# Nanobody design against a Bacillaceae DNA-binding protein

The target is a DNA-binding protein from Bacillaceae, or possibly one domain of it. The site combines an exposed strand edge with neighbouring loops and helical residues.

Target sequence: MELYKNMEFEMKSSFMPNLTNSERLKILEVTQGSIVIKMDNSNYRGVFPRDSFQYWIKKGSLVYIDDHKEKTS

Starting nanobody: QVQLQESGGGLVQPGGSLRLSCAASGFTFSSHPMNWVRQAPEKGLEWVSAINSDGSTTYYKDSVKGRFTVSRDNAKNTLYLQMNSLKPEDAAQYYCAKYIEEGYLIYLYRGQGTQVTVSS

Modelled complex:
């Protein structure tokens, strides 16, 4: 999955880097080797290796929240 | 104060094996998940493997799965990486790492690393 600024993810309990009680994160910056994120309802930020972030998405420990594609009536 | 000291690197031929060790101190080792990451020259930091706090669950990037085994001995505060069937693309500086929190910033803290060289 291609990663870019402002994407949001739900953090499942299996997401080991979550040292907070937050349920969501938002990507603030994508660098060559790292992803910078903000955890919701907190002052916490995180810096993770980009490929570990991709791994956690693949495992289902981070679930992409696609507001533009989830709209159905 | 978190301290991580990697050892066990060296020169091996393709198909060879190495076992890396990481001595941990300055925190309650048995309460924290641990990671292995690596960096080759002119490349960014690459995540390799992770293990949960009691060692019951292990995680691997696809390119090393089946060849590498992460383990831990919580009584000795030591993390291990058994590397089998080594390939030239595995050559890198290998780091033991853990997530730490410092002033609302969570980031991956790593040791000084140990060099793995695979001759072609």
């Amino acid at each position: 999955m291609e990663l870019y600024k402002n994407m949001e993810f739900e953090m499942k309990s299996s997401f080991m880097p979550n040292l907070t009680n937050s349920e969501r994160l938002k990507i603030l910056e994508v660098t060559q080797g790292s992803i910078v994120i903000k955890m919701d309802n907190s002052n916490y930020r995180g810096v993770f290796p980009r490929d570990s972030f991709q791994y956690w998405i693949k495992k289902g420990s981070l679930v992409y929240i696609d507001d533009h594609k989830e709209k159905t009536s | 104060q978190v301290q991580l000291q990697e050892s066990g690197g060296g020169l091996v031929q393709p198909g060879g094996s190495l076992r890396l060790s990481c001595a941990a101190s300055g925190f309650t080792f048995s309460s924290h998940p641990m990671n292995w990451v690596r960096q080759a020259p002119e490349k960014g930091l690459e995540w390799v493997s992770a293990i949960n706090s009691d060692g019951s669950t292990t995680y691997y990037k696809d390119s090393v799965k089946g060849r590498f085994t992460v383990s831990r001995d919580n009584a000795k505060n030591t993390l291990y990486l058994q590397m089998n069937s080594l390939k030239p693309e595995d050559a890198a500086q290998y780091y033991c790492a853990k997530y730490i929190e410092e002033g609302y910033l969570i980031y991956l803290y790593r040791g000084q690393g140990t060099q793995v060289t695979v001759s072609s």

Every structure and outcome here is computed rather than measured. Numbering is sequential along each chain, not by an antibody scheme. Mutations are made in the binder, each time on the running best.

## 1. I106L

In the CDR3 loop, I106 touches target L19, M39 and Y44 and forms backbone hydrogen bonds with R45 and V47. Is I106L good or bad for binding?

Very bad, by prediction. No reliable pose emerges, suggesting that side-chain branching matters in this setting.

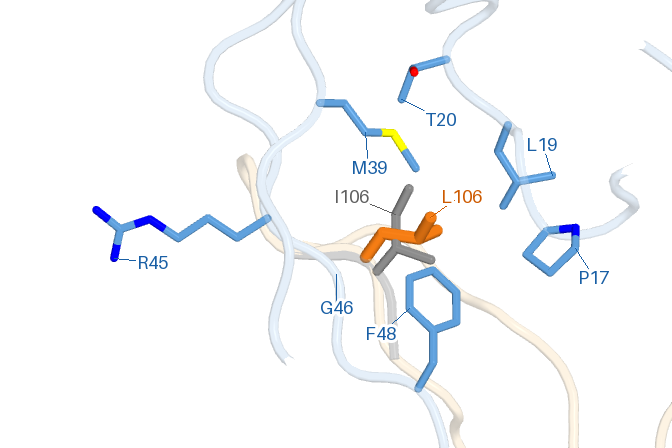
I106L near target L19, M39 and F48, with the old side chain gray, the new one orange and target residues blue. Dashes in these pictures mark polar contacts in a single prediction; the text counts only contacts that most of the models share.

## 2. S53A/E101L/Y104G

S53 in CDR2 has no steady contact. In CDR3, E101 touches target Y44, while Y104 touches N43 and Y44 and bonds to the R45 backbone. Does S53A/E101L/Y104G give a stronger binder, a weaker binder or no change?

A stronger predicted binder, which becomes the running best. A53 stays uninvolved, L101 meets Y44, and G104 keeps only the backbone bond. Binder I106 trades target M39 and Y44 for F48, L105 gains target G46, and binder K65 nears the like-charged target K59. Leucine may suit the aromatic Y44 better than glutamate does, but no single mutation can take the credit.

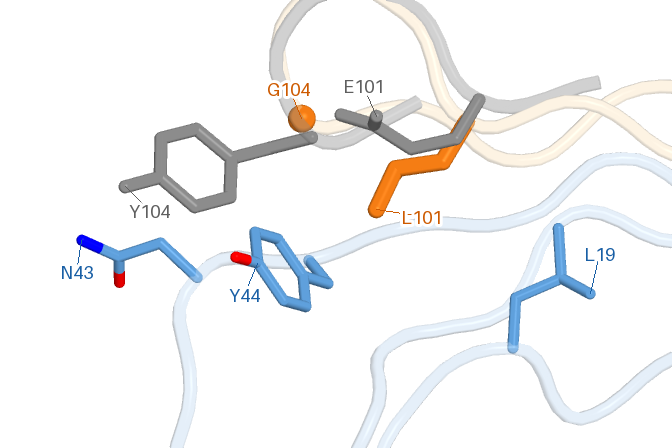
Y104G and E101L beside target L19, N43 and Y44.

## 3. Y99F

Y99 in CDR3 rests against target P17 and F48. How would you characterise the effect of Y99F?

Strongly unfavourable: predicted binding suffers, with no dependable pose. Only the hydroxyl is removed, so it probably matters, although the packing contacts do not explain why.

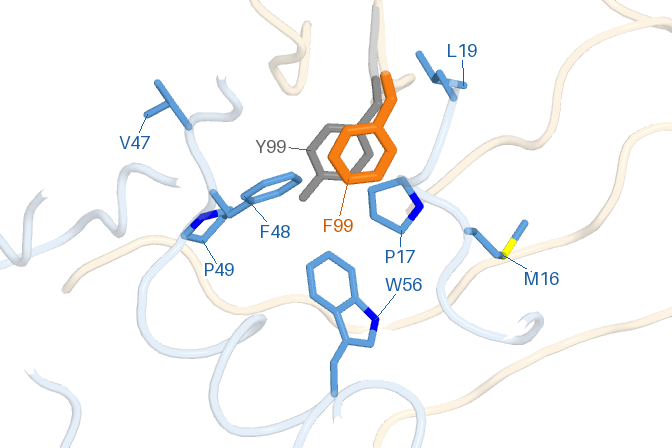
Y99F beside target P17 and F48.

## 4. L105F

L105 in CDR3 lies against target R45 and G46. Does the L105F variant hold onto the target as well as before?

No, it is predicted to hold less well. F105 keeps R45 but loses G46, perhaps because a rigid ring fits less closely along the strand.

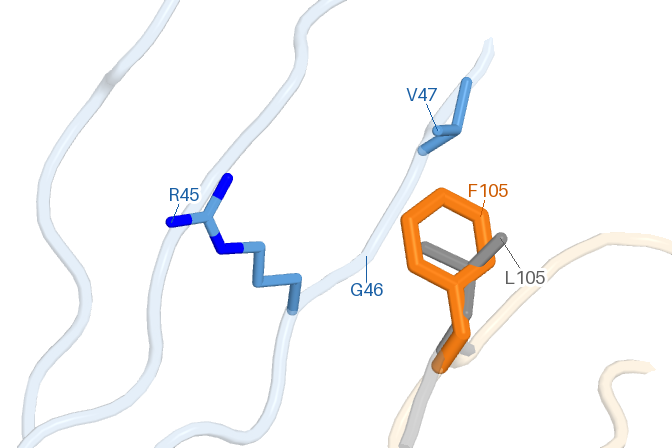
L105F beside target R45, G46 and V47.

## 5. A53S/L101E/L105Y

A53 has no steady partner, L101 touches target Y44, and L105 touches R45 and G46. Is A53S/L101E/L105Y good or bad for binding?

Very bad in the prediction, which finds no convincing placement. Two mutations undo part of an earlier gain and the third puts another ring at 105, but their effects cannot be separated.

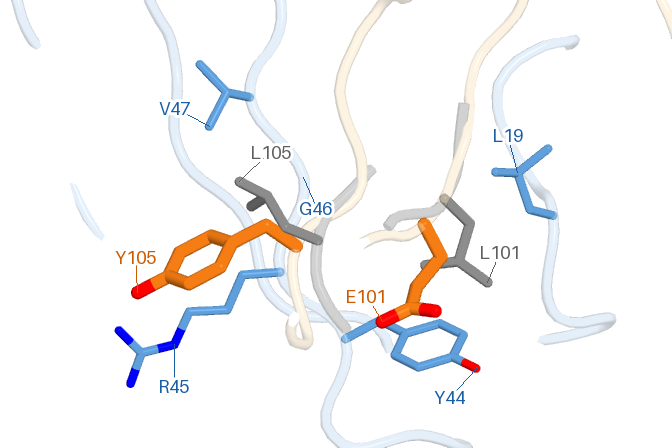
L105Y and L101E near target Y44, R45 and G46.

## 6. N35V/Y59L/L101W

N35 in CDR1 makes no lasting contact, Y59 in CDR2 meets target Y55 and W56, and L101 meets Y44. Where does N35V/Y59L/L101W belong: stronger, weaker or unchanged?

Much weaker, as computed, and its pose is uncertain. Lost aromatic packing at 59, crowding at 101 or altered loop support at 35 could each contribute.

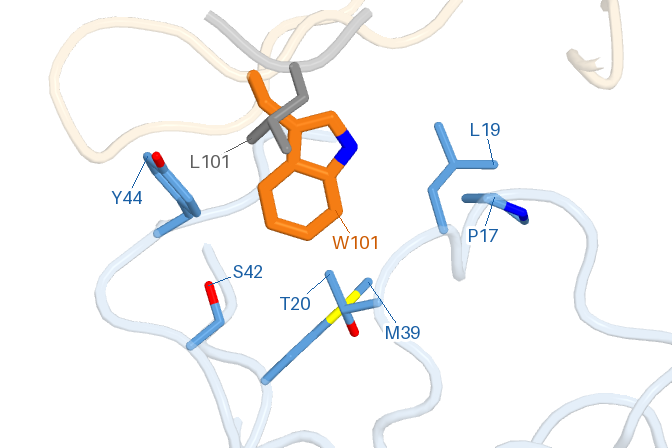
L101W near target L19, M39 and Y44.

## 7. G104D

G104 contacts the target only through a backbone bond to R45. What effect does G104D have on binding?

Neutral: predicted binding is about the same, and the running best keeps glycine. D104 retains the bond and adds contact with target N43 and Y44, while binder I106 swaps target F48 for M39. The backbone at 104 seems to matter more than this extra packing.

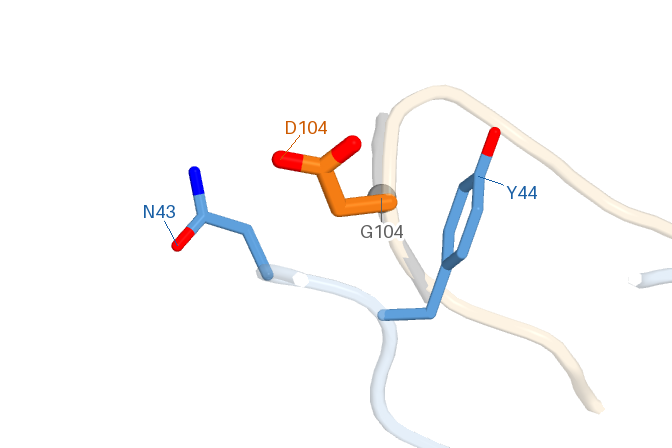
G104D beside target N43 and Y44.

## 8. Y99P

Y99 sits against target P17 and F48. Does the Y99P variant grip as well as the running best?

No, its expected grip is far poorer, with no settled pose. Proline removes the aromatic ring and restricts the backbone, and either change could disturb CDR3.

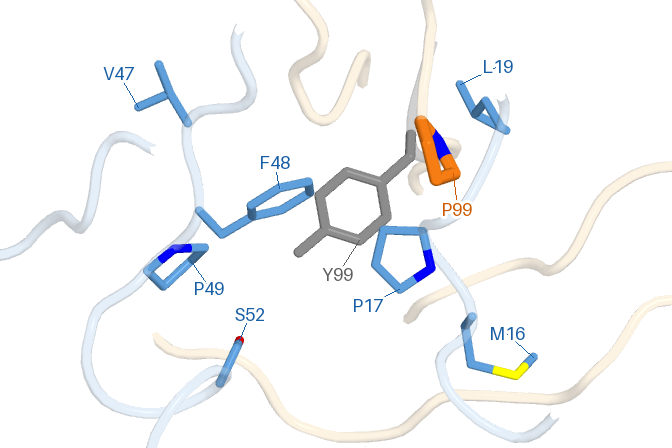
Y99P near target P17, F48 and P49.

## 9. Y99V

Y99V puts a small, branched side chain in place of the tyrosine touching target P17 and F48. Good or bad for binding?

Very bad, according to the prediction. No trustworthy complex appears, so hydrophobic character alone seems insufficient here.

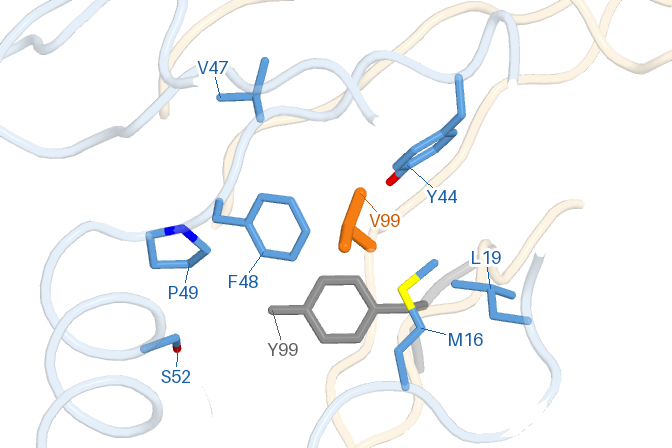
Y99V near target V47, F48 and P49.

## 10. I106L

I106 now touches target L19 and F48, with backbone bonds to R45 and V47. On this background, is I106L stronger, weaker or no different?

Stronger by prediction, and it becomes the running best. L106 keeps the same partners, so the contacts alone do not explain the gain. The same mutation fares very badly in variant 1; the intervening S53A/E101L/Y104G may seat the loop in a way that suits leucine.

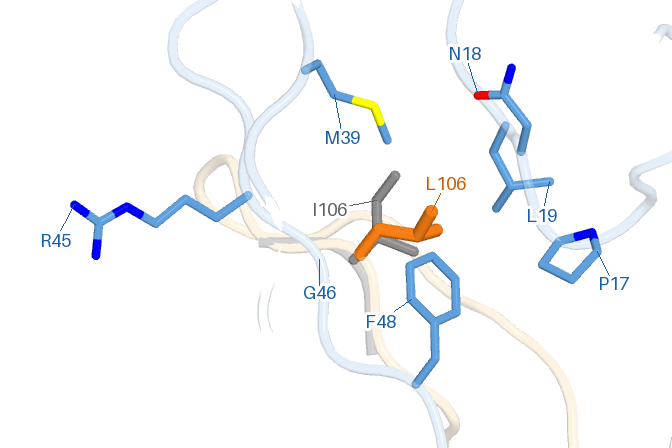
I106L beside target L19, R45 and F48.

## 11. L101E/L105Q/Y107W

L101 meets target Y44, L105 meets R45 and G46, and Y107 in CDR3 grazes V47. How does L101E/L105Q/Y107W affect binding?

Very unfavourably: modelled binding suffers and the pose is unresolved. Making two packing leucines polar may be responsible, though the bulkier tryptophan could also interfere.

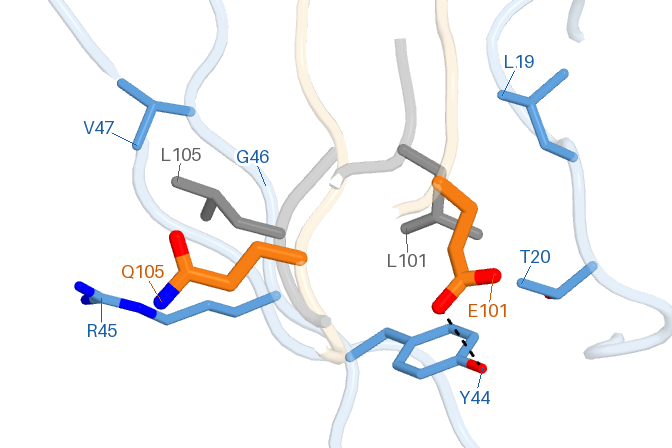
L105Q and L101E near target Y44, R45 and G46.

## 12. N52G/Y99L/L101E

N52 in CDR2 brushes target M16, Y99 contacts P17 and F48, and L101 contacts Y44. Does N52G/Y99L/L101E hold on as well as before?

No, its computed hold is far weaker, without a credible pose. Losing Y99 is a plausible cause given the single mutations there, but it is not isolated here.

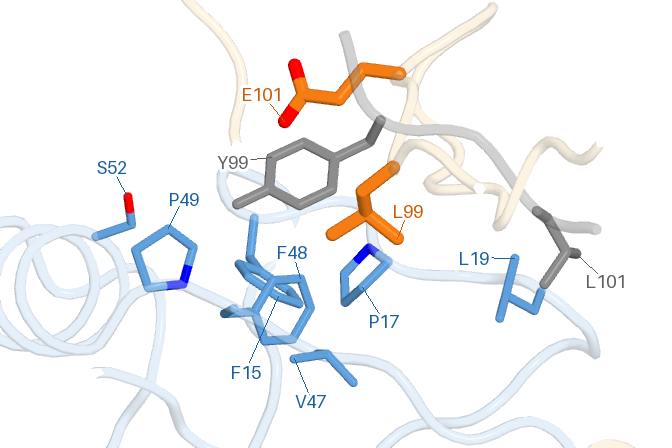
Y99L and L101E with target P17, L19 and F48.

## 13. T57D

T57 in CDR2 has no regular target partner. Is T57D good or bad for binding?

Neither, by prediction, so threonine stays. D57 also makes no steady contact, and its charge probably faces solvent.

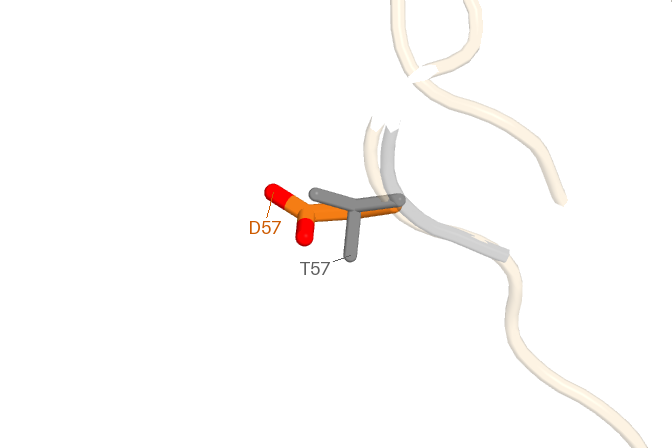
T57D, with no target residue close enough to draw.

## 14. N52V/Y99F/L105Q

N52 skims target M16, Y99 leans on P17 and F48, and L105 lies along R45 and G46. Would you sort N52V/Y99F/L105Q as stronger, weaker or unchanged?

Far weaker in the prediction, with no well-defined complex. Y99F is damaging alone in variant 3 and might suffice, leaving the other mutations' roles unknown.

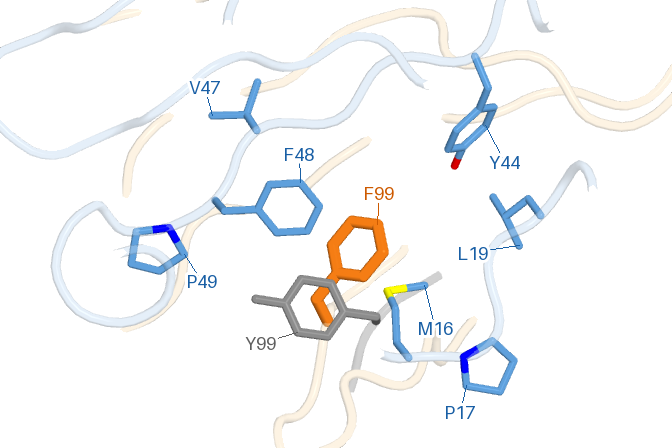
Y99F near target M16, P17 and F48.

## 15. I100Y

I100 in CDR3 makes only glancing contact with target L19. How would you describe the effect of I100Y?

Highly unfavourable: expected binding falls and no pose is secure. So light a contact hardly explains this; the larger ring may disrupt the loop's own shape.

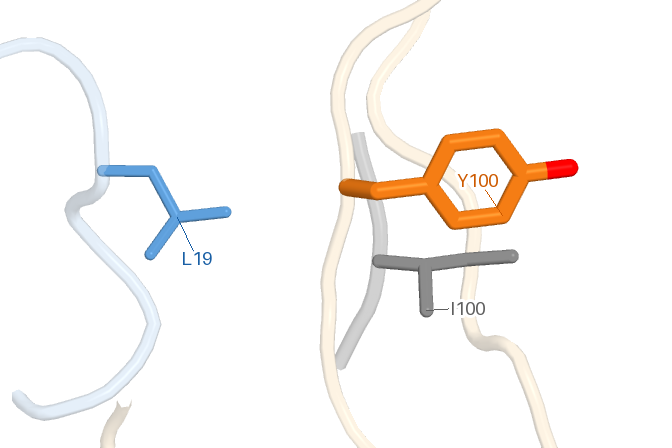
I100Y beside target L19.

## 16. Y99F/I100V/Y107G

Y99 presses on target P17 and F48, while I100 and Y107 just reach L19 and V47, respectively. Does Y99F/I100V/Y107G hold the target equally well?

No, it is predicted to hold far less well and cannot be placed reliably. The missing hydroxyl at 99 is again a suspect, and trimming the other side chains may loosen CDR3.

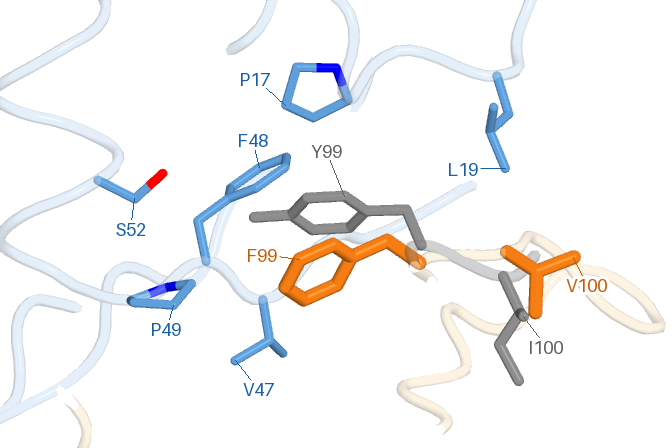
Y99F and I100V, laid onto the earlier design's pose, near target P17, L19 and F48.

## What this target wants from a binder

The best design is variant 10, carrying S53A/E101L/Y104G/I106L. Its modelled interface is confident, and its predicted binding is far better than the starting nanobody's.

Final sequence: QVQLQESGGGLVQPGGSLRLSCAASGFTFSSHPMNWVRQAPEKGLEWVSAINADGSTTYYKDSVKGRFTVSRDNAKNTLYLQMNSLKPEDAAQYYCAKYILEGGLLYLYRGQGTQVTVSS

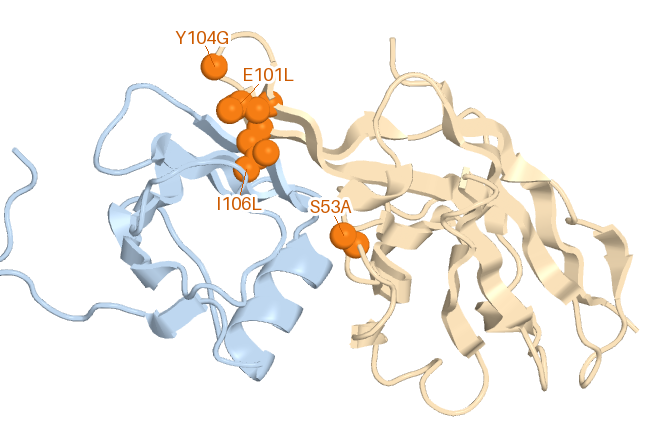
The final complex, with the target pale blue, the binder pale orange and side chains that differ from the start as orange spheres.

The predictions favour a CDR3 that pairs its backbone with target R45 and V47 through positions 104 and 106. Glycine or aspartate serves at 104. Leucine at 106, against target L19 and F48, beats isoleucine only once the other three mutations are present. Tyrosine is favoured at 99, against P17 and F48, and leucine at 105, along R45 and G46. Leucine at 101, on Y44, accompanies the gains but is never tested alone.

Around this core, binder W47 and Y59 bring aromatic rings to target Y55 and its neighbours, and D62 forms a salt bridge with target K58. Binder P33 and L108 touch target M16 and P49, respectively. These contacts persist, though no variant isolates their value.

The predictions argue against replacing Y99, even with phenylalanine, against aromatic rings at 100 or 105, and against assuming that a mutation behaves alike on every background.